Mutating a minibinder against a Micromonospora excisionase-family protein

The target is an excisionase-family DNA binding domain-containing protein from Micromonospora.

Target sequence: MSEPVFLDMQQLADRYGVSKEWVKIRVKRREIPFTRLPGGRLVRFSREQVAQIDQLGAPEPALNGPLGRAA

Starting binder, the first parent: SFFDFEADEERGIEDFLIELMQEDNPEEALRGKSPSLKEGLREISKNPKIRKKVIDIALGIIKKGEYEEEKRNARVLLKMLLN

The two are predicted to dock like this:
Amino acid sequence: MSEPVFLDMQQLADRYGVSKEWVKIRVKRREIPFTRLPGGRLVRFSREQVAQIDQLGAPEPALNGPLGRAA
Amino acid sequence: SFFDFEADEERGIEDFLIELMQEDNPEEALRGKSPSLKEGLREISKNPKIRKKVIDIALGIIKKGEYEEEKRNARVLLKMLLN
């Protein structure tokens, strides 16, 4: 199965194990990047946008452990 | 509130429509599965000026829309506003 080029809101929510409402709120607040399809109102997320959103969700650092200052 | 129909009517209408167009089952969403869409529908329905504008936009989407999902959702919205 090929992956879709763009995800919709439900697919993005599924990626993070969160509700569709989590995605809707962040789109409305412009807290995550997204694409609006031309001539319409459908919201989609490109592979690049998903990568950018993934980077916003950083794990909690282990500042005093062996991995806490990785370069 | 979920949509700002009073302070910025055009923004409130557009935000409502954007949210509606993301729904796979717009009827269930508007009936209450989406609290924001249910409340938005109520606000639109009680304001004759806003209701007329949304009806006109929904008709335009049904006639000239590029996306079948949006046409489907606009038809459901129109049905509910005309009741």
């Amino acid at each position: 199965m090929s992956e879709p080029v763009f995800l919709d809101m439900q697919q993005l929510a599924d990626r993070y194990g969160v509700s569709k409402e989590w995605v809707k709120i962040r789109v409305k607040r412009r807290e995550i990047p997204f694409t609006r399809l031309p001539g319409g109102r459908l919201v989609r997320f490109s592979r690049e946008q998903v990568a950018q959103i993934d980077q916003l969700g950083a794990p909690e650092p282990a500042l005093n452990g062996p991995l806490g200052r990785a370069a | 509130s979920f949509f700002d129909f009073e302070a910025d009517e055009e923004r409130g209408i557009e935000d409502f429509l954007i949210e509606l167009m993301q729904e796979d089952n717009p009827e269930e969403a508007l009936r209450g599965k989406s609290p924001s869409l249910k409340e938005g529908l109520r606000e639109i329905s009680k304001n004759p000026k806003i209701r007329k504008k949304v009806i006109d936009i929904a008709l335009g989407i049904i006639k000239k829309g590029e996306y079948e999902e949006e046409k489907r959702n606009a038809r459901v919205l129109l049905k509910m506003l005309l009741n």

Every structure and binding effect described here is predicted by computer, not measured.

The first variant carries Y67V. The binder's Tyr67, in a loop, rests against target Leu37, Gly40 and Leu42 and hydrogen-bonds to the Pro38 backbone. The variant is predicted to bind far worse, and no reliable complex emerges. Valine probably cannot span this target loop, and it has no hydroxyl for the hydrogen bond.

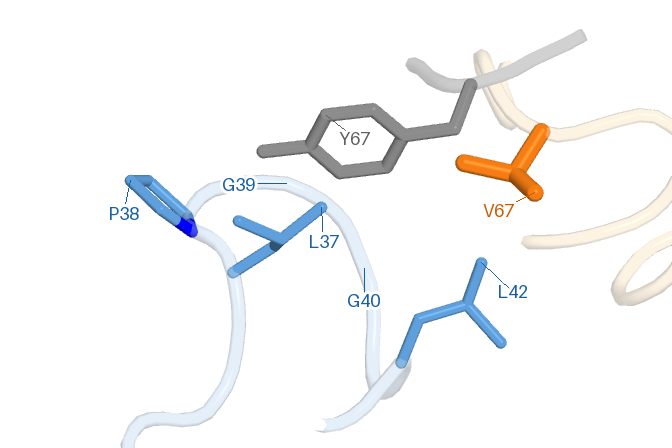
Y67V, with the old side chain gray, the new one orange, and target Leu37, Pro38, Gly39, Gly40 and Leu42 blue. Dashes in these pictures mark polar contacts in a single prediction; a bond that most other predictions lack is treated as absent in the text.

Next come Q22N, E66K and E70D. In binder helix 1, Gln22 touches target Met9, Leu42 and Val43 and hydrogen-bonds with Lys20, Arg41 and Val43. The binder's Glu66 grazes target Pro38 and Gly39, while its Glu70, in helix 5, lies along target Gly40 to Leu42, bonding to the Arg41 and Leu42 backbone. This variant scores below the parent. Asn22 preserves its contacts and Lys66 meets target Gly39, but Asp70 retains only the Arg41 bond, suggesting that aspartate is too short.

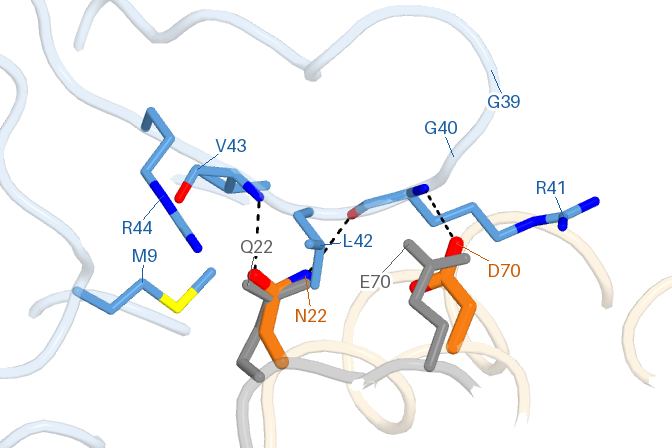
Q22N and E70D beside target Met9, Arg41, Leu42 and Val43.

Another variant combines E14D, E19F and Y67M. Besides the loop tyrosine, it replaces helix 1 residues Glu14, salt-bridged to target Arg36 and Arg41, and Glu19, paired with target Lys24 but close to the like-charged Glu21. The combination is computed to be unfavorable. Asp14 keeps the bridges and Phe19 contacts target Lys24 and Lys28. Met67 still packs but lacks the Pro38 bond, and binder Glu69 loses its bridge to target Arg44. Either loss could contribute.

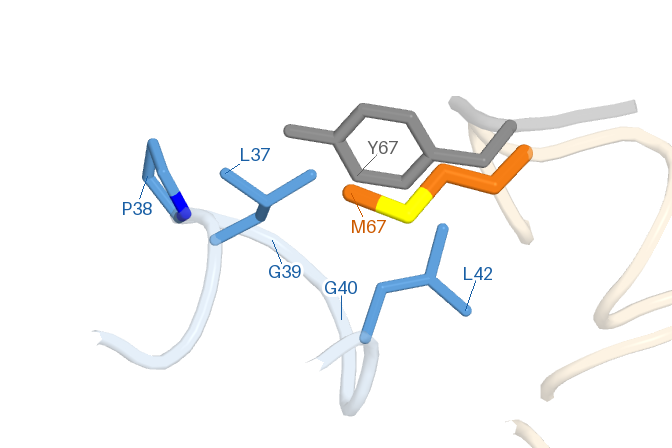
Y67M against target Leu37, Pro38, Gly40 and Leu42.

I61P, E69Q and E70Q alter binder Ile61, which brushes target Arg41 from helix 4, along with Glu69, the partner of target Arg44, and the backbone-binding Glu70. Together they are expected to hurt greatly. The binder has no dependable placement; proline may break the helix, and neutral amides may hold the target less firmly than carboxylates.

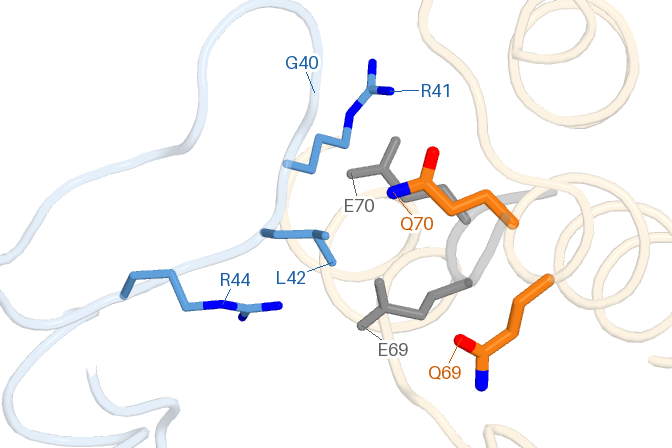
E70Q and E69Q on the parent's pose, near target Arg41, Leu42 and Arg44.

Q22E, S34Q and Y67V change the binder's hydrogen-bonding Gln22, its loop residue Ser34, which skims target Lys24, and Tyr67. The result scores far below the parent, without a credible pose. Y67V does this alone, so little can be inferred about its companions.

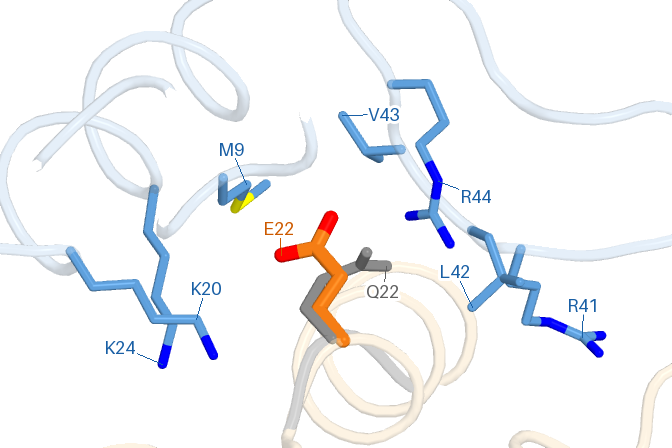
Q22E on the parent's pose, among target Met9, Lys20, Arg41 and Val43.

F3L and E19P replace binder Phe3, a loop residue just reaching target Lys28, and Glu19, the partner of target Lys24. Predicted binding is much worse, and the pose is uncertain. Proline is the likelier cause, since it lacks the backbone NH that a helix relies on.

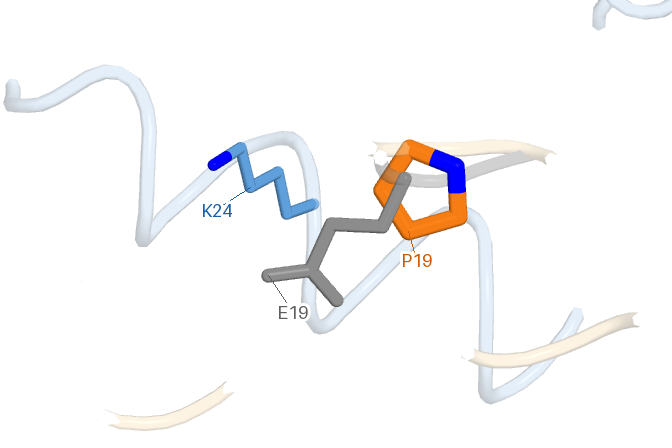
E19P on the parent's pose, beside target Lys24.

E14Q and Y67N neutralize the glutamate facing target Arg36 and Arg41 and shrink the residue covering target Leu37 and Leu42. The pair is computed to be strongly unfavorable. No trustworthy complex results, plausibly because both charge pairing and ring packing are removed.

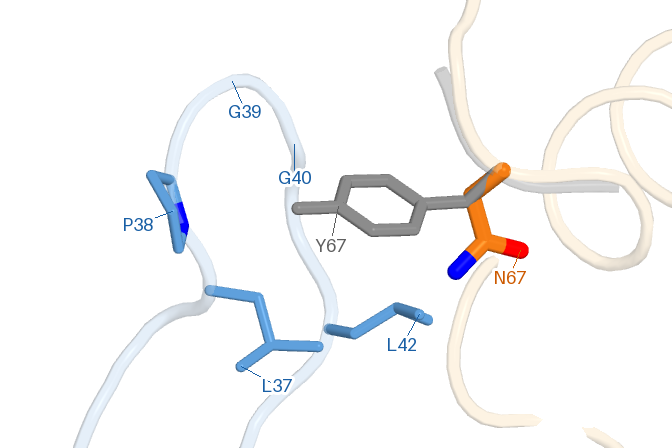
Y67N on the parent's pose, by target Leu37, Pro38 and Leu42.

Y67N then appears with Q22A, which trims the binder side chain bonded to the backbone of target Arg41 and Val43. This variant scores far below the parent and has no settled pose. Alanine cannot make those bonds, though its effect is inseparable from that of Y67N.

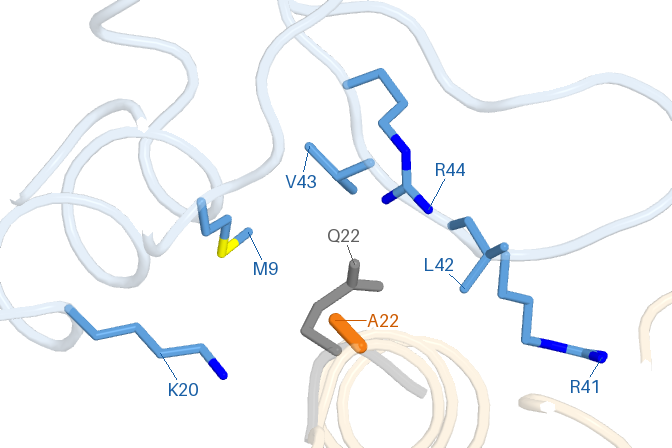
Q22A on the parent's pose, near target Met9, Arg41 and Val43.

S34R and Y67E put charges at binder Ser34, on the fringe of target Lys24, and Tyr67, against the target's leucines. They are expected to hurt severely. The model finds no convincing arrangement, perhaps because a carboxylate suits that nonpolar patch poorly.

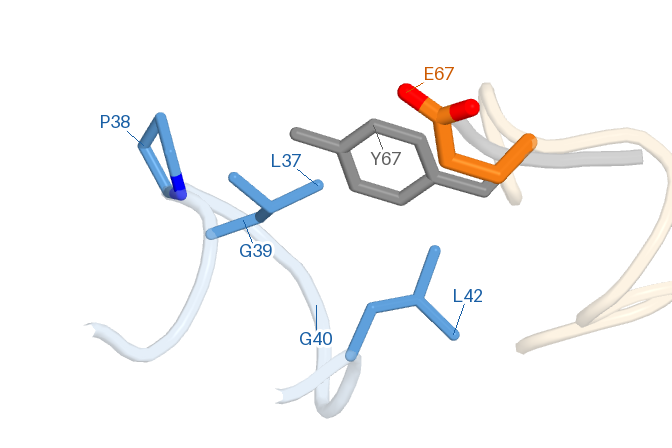
Y67E on the parent's pose, facing target Leu37, Pro38 and Leu42.

M21Y, I61D and Y67I change the loop tyrosine plus binder Met21 and Ile61, which respectively press on and graze target Arg41. The variant is predicted to bind far worse, with its placement unresolved. Lost ring packing, crowding at position 21 or a charge in helix 4 could each be responsible.

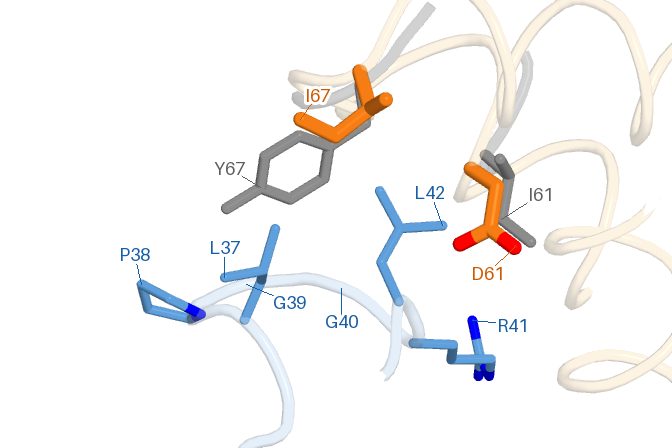
Y67I and I61D on the parent's pose, with target Leu37, Arg41 and Leu42.

E23F alone replaces the binder loop glutamate that forms a salt bridge with target Lys24. It is computed to be highly unfavorable, leaving no reliable pose. The charge pair may be important, or this polar spot may not accommodate a bulky ring.

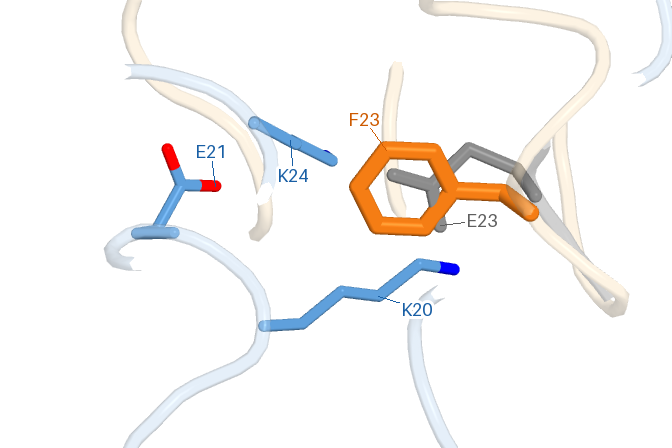
E23F on the parent's pose, near target Lys20, Glu21 and Lys24.

E19F, E69Q and K71R are also made on the starting binder. Its Glu19 and Glu69 pair with target Lys24 and Arg44 respectively, while its Lys71, in helix 5, has no lasting contact. The variant scores above the parent and takes its place. Phe19 lies against target Met9, Lys24, Val27 and Lys28, and binder Phe2 gains packing on target Lys24, Ile25 and Lys28. Gln69 only grazes target Leu42, Arg71 finds no steady partner, and Gln22 loses its bond to target Lys20. The new ring probably covers the lysines' nonpolar stems while relieving repulsion from target Glu21, but no variant isolates E19F, and it also occurs in the lower-scoring set with Y67M.

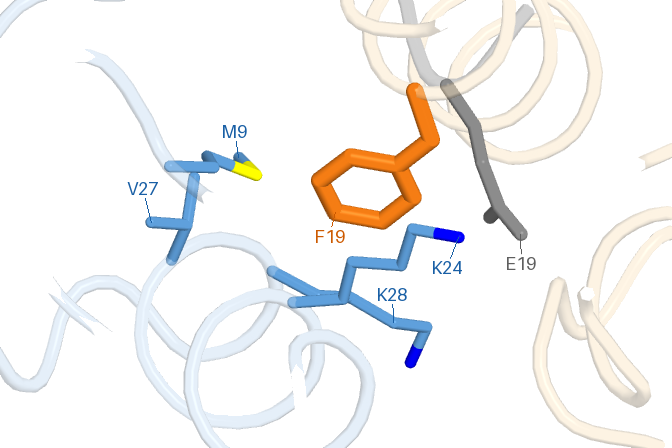
E19F with target Met9, Lys24, Val27 and Lys28.

On this parent, L17D, Q22I and Y67V replace binder Leu17, which leans on target Arg41 from helix 1, and the backbone-binding Gln22 and Tyr67. Binding is predicted to be far worse. No clear pose remains, as with Y67V alone, so the other mutations cannot be judged.

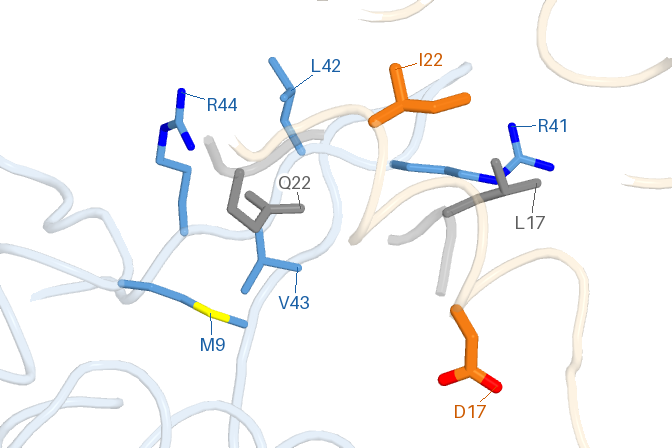
Q22I and L17D on the parent's pose, by target Met9, Arg41 and Val43.

D4Y and E14W introduce aromatics at binder Asp4, a loop residue lightly touching target Lys28, and Glu14, which bridges target Arg36 and Arg41. The pair is expected to hurt substantially, and the complex becomes uncertain. As with the E14Q variant, losing the acid beside these arginines is a plausible cause.

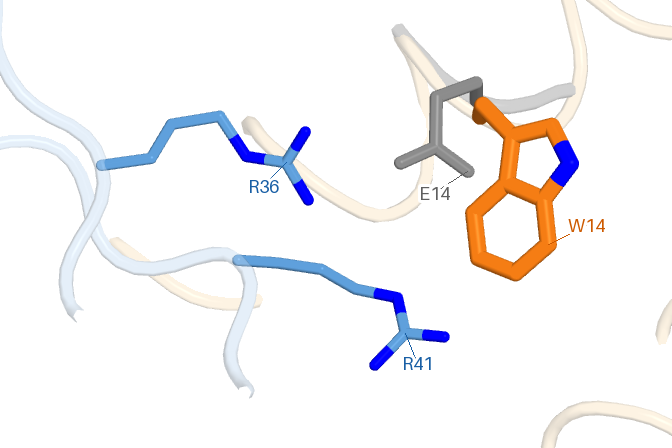
E14W beside target Arg36 and Arg41.

Q22N and E66K now return as a pair. Binder Gln22 contacts target Met9 and Arg41 to Val43, and binder Glu66 skims target Pro38 and Gly39. Predicted to bind better, this variant becomes the parent. Asn22 keeps those contacts and regains the backbone bond to target Lys20, while Lys66 stays peripheral. Binder Asp15 now meets target Lys28, though some packing is lost, including Phe19 on target Met9. The result points to E70D as the earlier liability, although the parents differ.

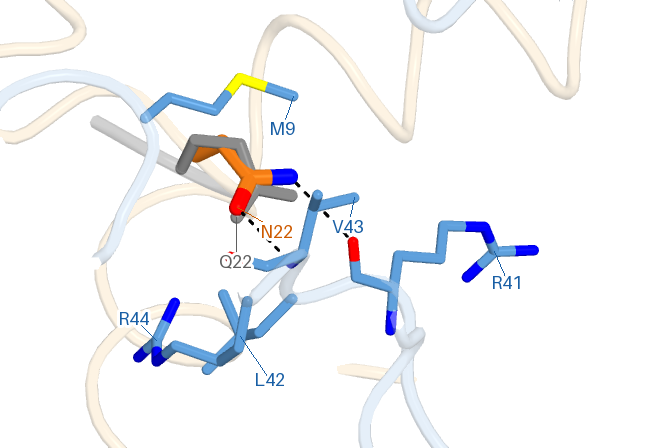
Q22N among target Met9, Arg41, Leu42 and Val43.

D4Q, L17E and E70W alter binder Asp4, now salt-bridged to target Lys28, Leu17, resting on target Arg41, and Glu70, bonded to the target loop's backbone. The set scores far below the parent and yields no dependable complex. Tryptophan cannot accept hydrogen bonds as a carboxylate does, which may be part of the reason.

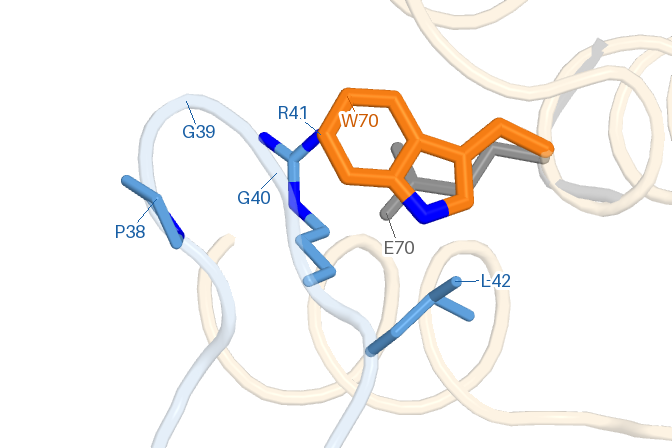
E70W on the parent's pose, against target Gly40, Arg41 and Leu42.

F19E and N22Y replace the binder's ring on target Lys24 and Lys28 and its small amide beside target Met9, Leu42 and Val43. The change is computed to be very unfavorable, with no well-defined pose. Tyrosine may be too large here, and Glu19 likely gives up the ring's packing.

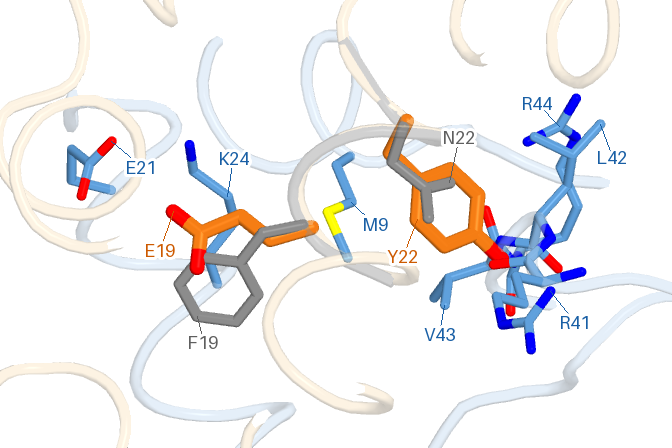
N22Y and F19E on the parent's pose, near target Met9, Glu21, Lys24 and Val43.

F2Y adds a hydroxyl to binder Phe2, a loop residue that touches target Ile25 and Lys28 and bonds to Lys28 through its backbone. The mutation is expected to help and is kept. Tyr2 retains only the backbone bond, and binder Asp4 and Arg11 lose their links to target Lys28, so the contacts do not explain the gain.

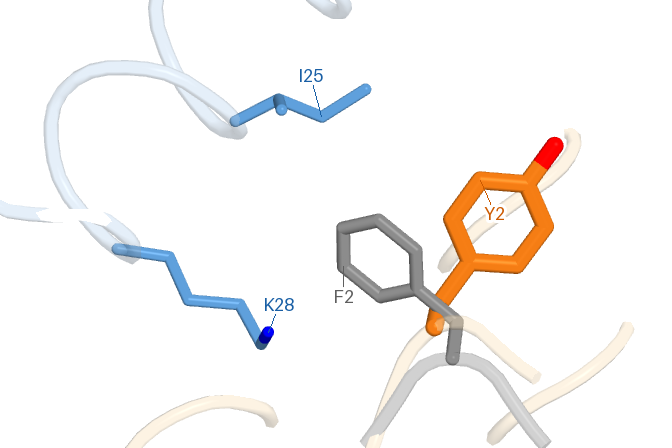
F2Y beside target Ile25 and Lys28.

The best design carries F2Y, E19F, Q22N, E66K, E69Q and K71R. It is predicted to bind far better than the start, with a confidently modelled interface.

Its sequence is: SYFDFEADEERGIEDFLIFLMNEDNPEEALRGKSPSLKEGLREISKNPKIRKKVIDIALGIIKKGKYEQERRNARVLLKMLLN

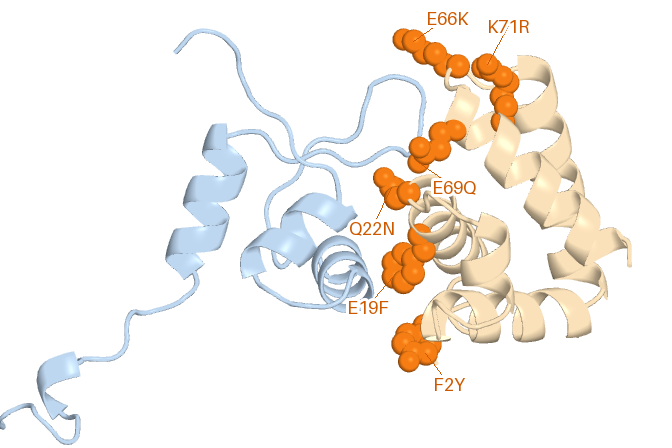
The whole final complex, with the target pale blue, the binder pale orange and the side chains that differ from the start as orange spheres.

The predictions favor a binder that grips the target's Arg36 to Val43 loop by both its side chains and its backbone. On the binder, that means tyrosine at 67 for packing and a hydrogen bond, glutamate at 70 to reach the backbone, and an amide at 22, asparagine in the best design. An acid at 14 pairs with the target's arginines, while nonpolar Leu17, Ile18 and Met21 lie against target Arg41.

Facing the target helix that bears Lys24 and Lys28, the favored binder has phenylalanine at 19, glutamate at 23 and tyrosine at 2. The salt bridge to target Arg44 appears dispensable. The predictions argue against valine at 67 and phenylalanine at 23 and, less directly because the mutations come in groups, against other replacements of Tyr67, shortening or neutralizing Glu70, bulky rings at 14, 22 or 70, and proline within helices.